Changing a nanobody against a Fulvivirga VOC family protein

The target, a VOC family protein from Fulvivirga: MKKLLIIPILLIAGMLNAQTFDFELDHTAVVVTDLDKSVAFYKDVLQLKEIKAPGDKEKIRWFTLGNFDQLHLIKADEMPDIKTRSVHFSLNTQKFDAFVASLESKGVIYTDWPGENFKQSKRPDGVRQVYIQDPDGNWIELNDAKYPSK

The starting nanobody: QVQLVESGGGLVQAGGSLRLSCAASGRTFSDYDMGWFRQAQGKEREFVATIFASDGTTYYTNSVKGRFTISRDDATNTVYLQMNSLKPEDTAIYYCAADRARKYRVTTNEVLFDYWGQGTQVTVSS

Predicted starting complex, target first:
């Protein structure tokens, strides 16, 4: 009787104290074929702020996404595969309507999740979203999700 | 010596039509995506229309869709913009631009275009 109670307590503490690794987002990366044109696109269309990258500036350029998160552009001679919208990174903004209006004036096609041009999707949680492609066909989701300030 | 030269601009009454031409010289643009952009007084330049080199697919900004038609004649190295049902809001300098066709079909942003014309004025009176 007392042996079983001691064993469950120690076992529960061991199970509840399982090792965690506490991962946080650090960066995402995309492959591009013309680094200068891609940098111009991300600055003009998404207004991202370029930051200093280590190493060869002809091969890698970096942007901040805020809160120490980063986007890395990595140069390659050719794109390896056909791009699918299911593989993307996502950015949020509280200026979503103004952003979507800017895409039309800049000649950037945006789609909803199914891929219909100049349409928006709404997630079940009420977040509105659009999808765009960069010059190499990398998919990007822009949405109006709002989270507590860090 | 690559040049893009727009012509066909002018003054037109609201509801009227104009046809802009863009004559290219110094190279063949058959493998280039061609576009029209416009800039109204005191505003940023905005996208109007693109025609892709690969299959002639076209895209239009929403405010001109159904009224404007972009086309190209690769034999004469010329791009056209047919503008129908013109409105005062269409008043702007219109620019022809060229961007080498890319492997992927993405809609163009002006920062991607390497070649630009000098522009032609279109004025639509009410």
């Amino acid at each position: 009787m007392k042996k079983l109670l001691i064993i469950p307590i120690l076992l529960i503490a061991g199970m509840l104290n399982a090792q965690t690794f506490d991962f946080e987002l650090d960066h995402t990366a995309v492959v591009v074929t013309d680094l200068d044109k891609s940098v111009a696109f991300y600055k003009d269309v998404l207004q991202l702020k370029e930051i200093k990258a280590p190493g060869d500036k002809e091969k890698i350029r970096w942007f901040t996404l805020g809160n120490f998160d980063q986007l890395h552009l990595i140069k390659a001679d050719e794109m390896p595969d056909i791009k699918t919208r299911s593989v993307h990174f996502s950015l949020n903004t509280q200026k979503f309507d103004a952003f979507v209006a800017s895409l039309e004036s800049k000649g950037v096609i945006y789609t909803d999740w199914p891929g219909e041009n100049f349409k928006q999707s709404k997630r079940p949680d009420g977040v509105r979203q659009v999808y765009i492609q960069d010059p190499d066909g990398n998919w990007i989701e822009l949405n109006d999700a709002k989270y507590p300030s860090k | 010596q690559v040049q893009l030269v727009e012509s066909g601009g002018g003054l037109v009454q609201a509801g009227g039509s104009l046809r802009l031409s863009c004559a290219a010289s110094g190279r063949t643009f058959s493998d280039y995506d061609m576009g029209w952009f416009r800039q109204a007084q005191g505003k940023e330049r905005e996208f109007v229309a693109t025609i892709f080199a690969s299959d002639g697919t076209t895209y239009y900004t929403n405010s001109v869709k159904g009224r404007f038609t972009i086309s190209r004649d690769d034999a004469t190295n010329t791009v056209y913009l047919q503008m129908n049902s013109l409105k005062p809001e269409d008043t702007a300098i219109y620019y022809c631009a060229a961007d080498r066709a890319r492997k992927y079909r993405v809609t163009t942003n002006e920062v991607l275009f390497d070649y630009w014309g000098q522009g032609t004025q279109v004025t639509v009176s009410s």

The site combined target helices carrying Lys37 to Val45 and Glu104 to Lys106 with a loop from Gly107 to Ile109 and the stretch from Gln133 to Gly137. The nanobody reached it mainly through CDR3, with help from CDR2 and the framework. Numbering is sequential along each chain and follows no antibody scheme.

All structures and outcomes here were computed, and none was measured. Each mutant was built on the current lead, initially the starting nanobody.

1. V106I+T107P+V111A changed CDR3, where Val106 rested on target Gln133, Pro135 and Gly137, Thr107 grazed the target's Gly107 loop, and Val111 met target Ala40 and Asp44. The modelled interaction got much weaker. No reliable pose emerged; proline may have distorted the backbone, but its effect was not isolated.

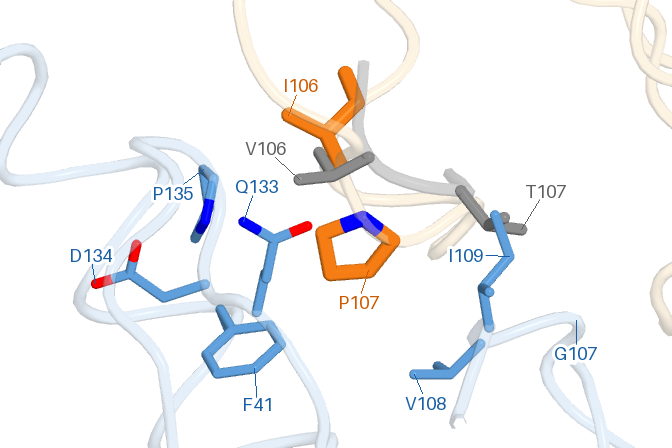
T107P and V106I near target Gly107, Gln133 and Pro135, with old side chains gray, new ones orange and target residues blue. In every panel, a dashed line is a polar contact in that particular model; the text counts only contacts that most of the models share.

2. V106H+T107S+T108Y replaced the same Val106 and Thr107, plus Thr108, whose backbone hydrogen-bonded to that of target Gly107. The modelled interaction became much stronger, making this the current lead. His106 hydrogen-bonded to target Gln133 and Ser107 to the backbone of target Gly107, while Tyr108 kept the backbone bond and lay against target Gly107 and Ile109. Elsewhere, framework Glu44 gained a salt bridge to target Lys106, though binder Tyr59 lost touch with target Ile109. Polar pairing and aromatic packing probably helped, but no single change can take the credit.

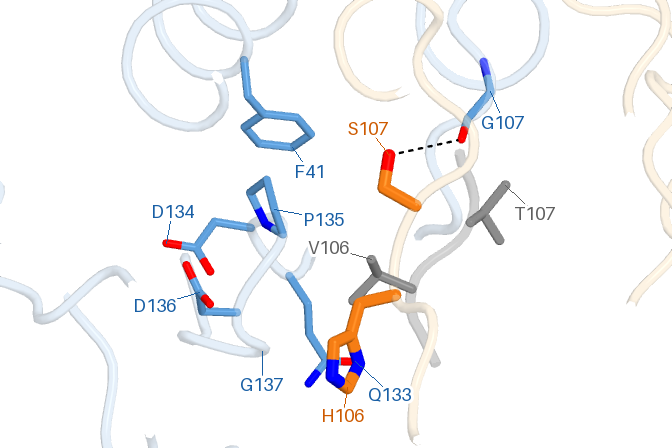
V106H and T107S beside target Gly107, Gln133 and Gly137.

3. Y104F+V111F+D114N altered Tyr104, which now touched target Asp81; Val111, against target Ala40, Phe41 and Asp44; and Asp114, salt-bridged to target Lys37. The result was a far weaker modelled interaction, without a dependable pose. Crowding at the helix and the lost negative charge were both plausible causes.

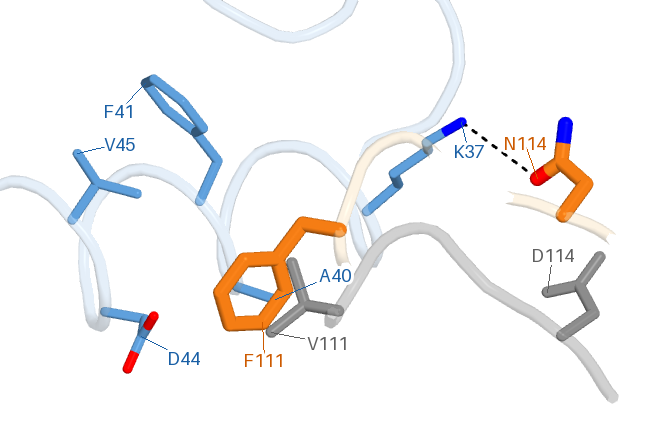
V111F and D114N with target Lys37, Ala40, Phe41 and Asp44.

4. H106Y exchanged the histidine that hydrogen-bonded to target Gln133 and touched target Gly137. This alone weakened the modelled interaction greatly, and the nanobody could not be placed with confidence. Tyrosine's longer reach may not have suited the spacing to Gln133.

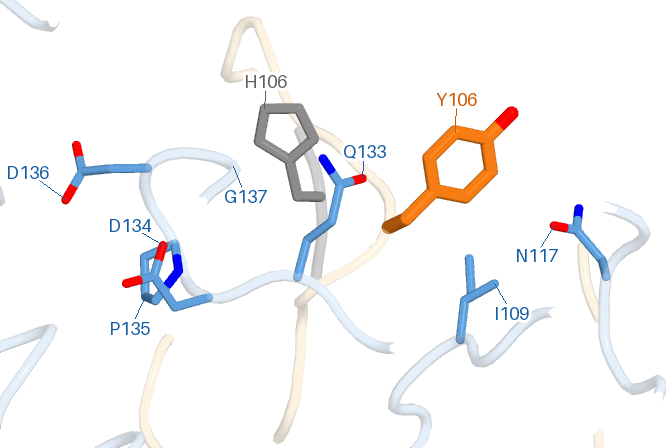
H106Y near target Gln133, Pro135 and Gly137.

5. Y104K+H106W+L112W replaced the rings touching target Asp81 and Gln133, along with Leu112, which contacted target Lys37 and Pro135. The modelled interaction was much weaker, with no trustworthy pose. Lysine could in principle pair with Asp81, but the bulky tryptophans may have lacked room.

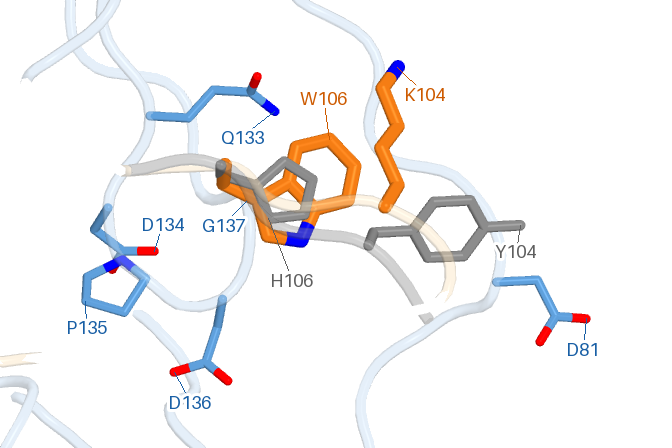
H106W and Y104K with target Asp81, Gln133 and Pro135.

6. Y108F removed the hydroxyl from the ring lying on target Gly107 and Ile109. The modelled interaction got stronger, and this mutant became the current lead. Phe108 kept the same packing and backbone bond, and binder Tyr59 regained its contact with target Ile109. This nonpolar patch probably suited a plain ring, since a hydroxyl is costly to shield from water unless it finds a partner.

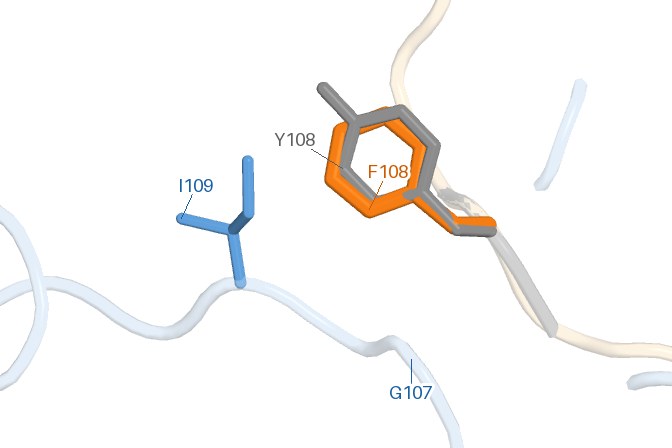
Y108F beside target Gly107 and Ile109.

7. F108P+N109P+V111G changed Phe108 and Asn109, both paired through their backbones with target Gly107, and Val111 on the target helix. The modelled interaction weakened sharply, leaving the pose uncertain. Proline cannot donate a backbone hydrogen bond and glycine has no side chain to pack, so both kinds of contact may have suffered.

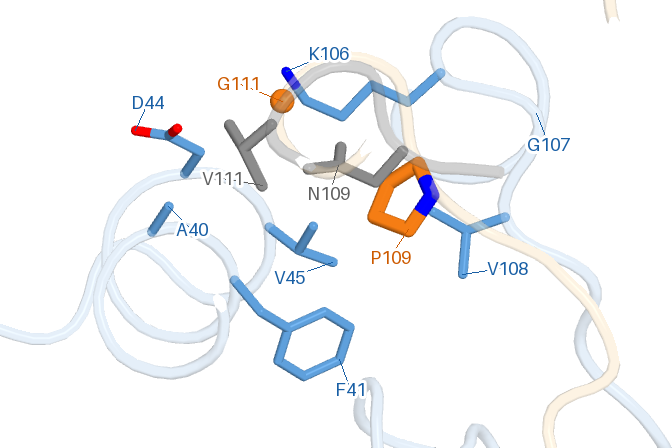
N109P and V111G with target Phe41, Asp44 and Gly107.

8. R102V+S107T+D114W replaced Arg102, close to the like charge of target Lys37; Ser107, bonded to target Gly107; and Asp114, paired with that same lysine. A much weaker modelled interaction followed, with no reliable pose. Any relief from charge repulsion may have been outweighed by the lost salt bridge or the other side-chain changes.

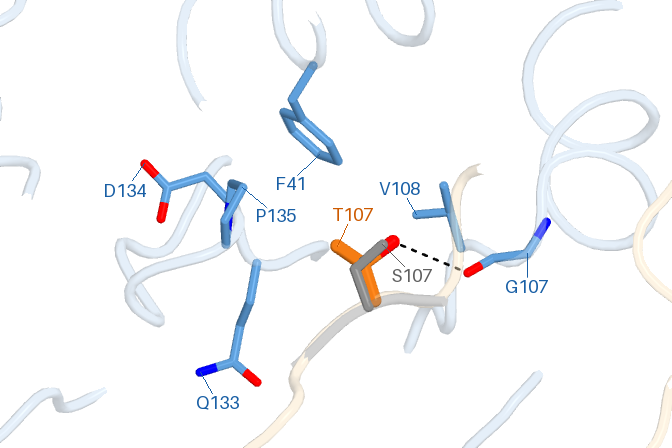
S107T among target Phe41, Gly107 and Pro135.

9. Y59H+K103H+L112W altered CDR2's Tyr59 on target Ile109, Lys103 in its salt bridge with target Asp81, and Leu112 against target Lys37 and Pro135. The modelled interaction came out far weaker, and the contacts could not be established. Mostly neutral histidine is a poor substitute for lysine's charge, though L112W, shared with mutant 5, was also a suspect.

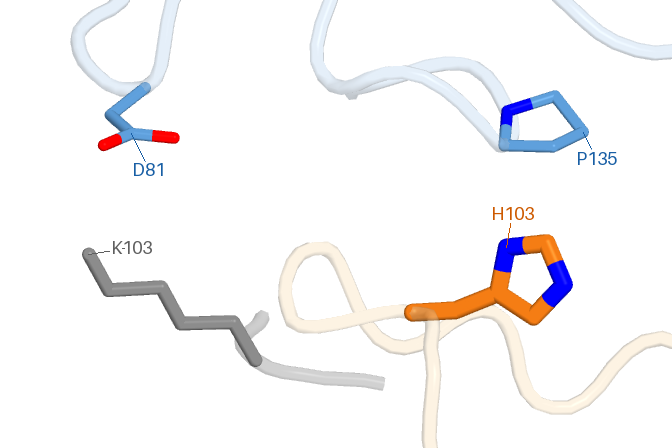
K103H near target Asp81 and Pro135, with the mutant overlaid on the earlier design's pose.

10. D99Y+Y104N+F108W changed Asp99, salt-bridged to target Lys37, and the rings resting on target Asp81 and Ile109. The modelled interaction got much weaker. With no credible pose, the loss of charge could not be separated from altered packing.

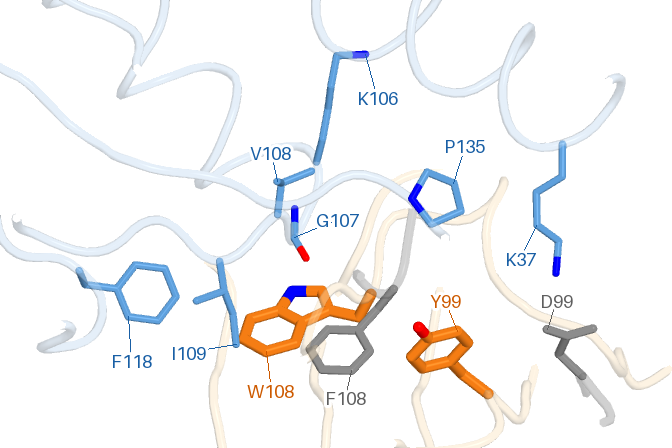
F108W and D99Y with target Lys37, Gly107 and Ile109.

11. N109W replaced an asparagine that nestled against target Phe41 and Val45 while hydrogen-bonding to target Asp44 and the backbone of target Lys106. On its own, it made the modelled interaction far weaker and the pose unreliable. Tryptophan was probably too large and unable to reproduce the small amide's bonding.

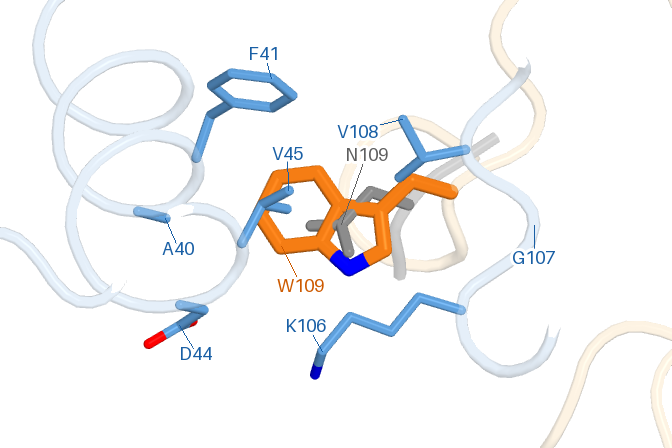
N109W among target Phe41, Asp44, Val45 and Lys106.

12. H106D put an acid in place of the histidine contacting target Gln133, Asp136 and Gly137. The modelled interaction weakened greatly, and no convincing pose remained. Aspartate may have been too short to reach Gln133, or repelled by Asp136.

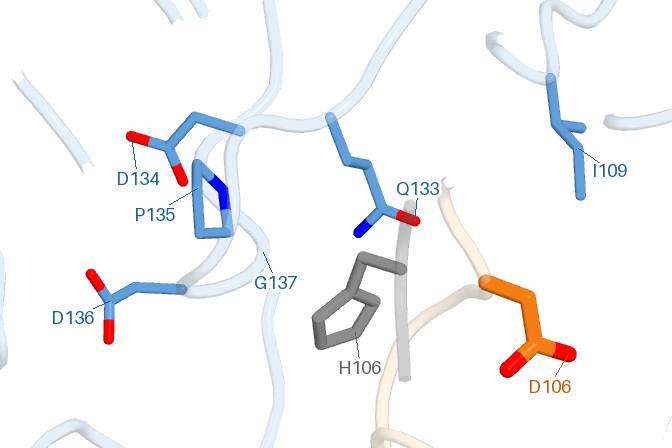
H106D beside target Gln133, Asp136 and Gly137.

13. Y104M+H106K+F108N removed the rings that met target Asp81, Gln133 and Ile109, respectively. This gave a much weaker modelled interaction with no settled placement. Flexible or polar replacements may have fitted these surfaces less well, although their separate effects were unknown.

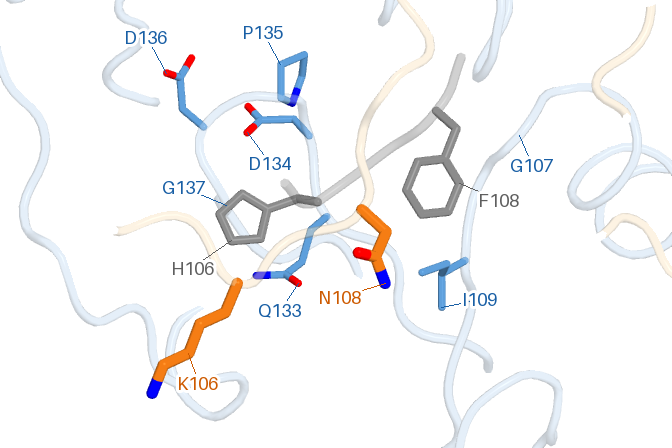
H106K and F108N near target Ile109 and Gln133, overlaid on the earlier design's pose.

14. Y59F+Y104K+F108Q changed Tyr59 and Phe108, both on target Ile109, and Tyr104 beside target Asp81. The modelled interaction was far weaker, and its geometry uncertain. Polar glutamine may have been a poor match for Ile109, but either accompanying change could have contributed.

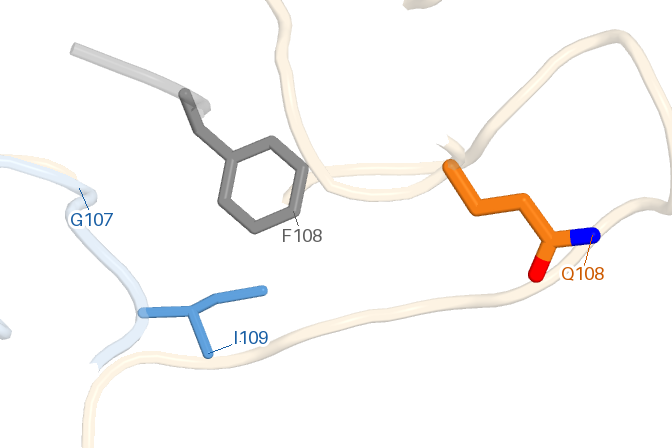
F108Q beside target Gly107 and Ile109, overlaid on the earlier design's pose.

15. S107I swapped the serine hydrogen-bonded to the backbone of target Gly107 for a branched, nonpolar residue. The modelled interaction became much weaker. Ile107 packed against target Phe41 and Pro135 but lost the hydrogen bond. Binder Asp99 lost its salt bridge to target Lys37, and binder Glu44 approached the like charge of target Asp44. The extra bulk probably shifted the interface, at a cost that gains such as a salt bridge from binder Lys65 to target Glu104 did not repay.

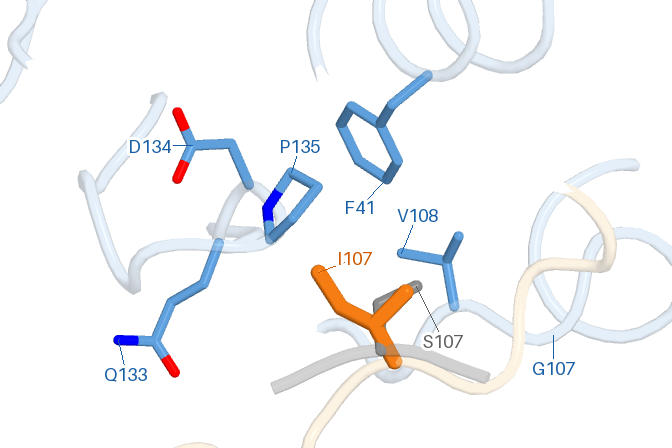
S107I with target Phe41, Gly107 and Pro135.

The best design was mutant 6, carrying V106H+T107S+T108F relative to the start, with a confidently predicted interface and a much stronger modelled interaction: QVQLVESGGGLVQAGGSLRLSCAASGRTFSDYDMGWFRQAQGKEREFVATIFASDGTTYYTNSVKGRFTISRDDATNTVYLQMNSLKPEDTAIYYCAADRARKYRHSFNEVLFDYWGQGTQVTVSS

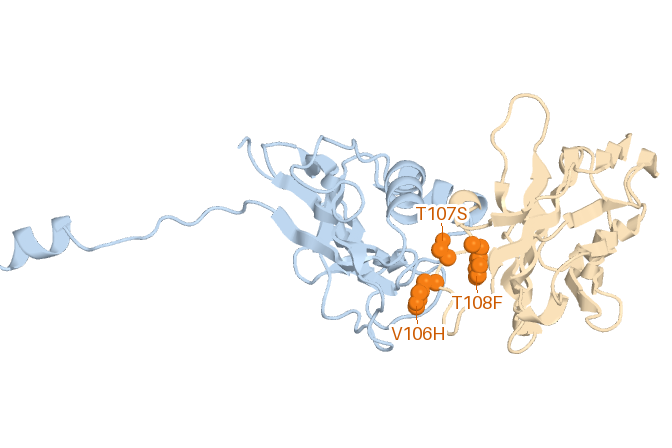
The final complex, with the target pale blue, the nanobody pale orange and side chains that differ from the start as orange spheres.

For this target, the predictions favored a CDR3 whose backbone paired with target Gly107, with binder positions 106 to 109 at the heart of the interface. They preferred histidine at 106 to bond with target Gln133, a small serine at 107, a nonpolar phenyl ring at 108 over target Ile109, and asparagine at 109 to link target Asp44 with the backbone of target Lys106.

Around that core, the favored binder kept Val111 and Leu112 for packing, Asp99 and Asp114 facing target Lys37, Lys103 and Tyr104 at target Asp81, and Tyr59 on target Ile109. These were changed only in combinations, so their individual importance is less certain. The clearest things to avoid were tyrosine or aspartate at binder position 106, isoleucine at 107 and tryptophan at 109. More tentatively, the predictions also argued against proline at 107 to 109 and against giving up the salt bridges.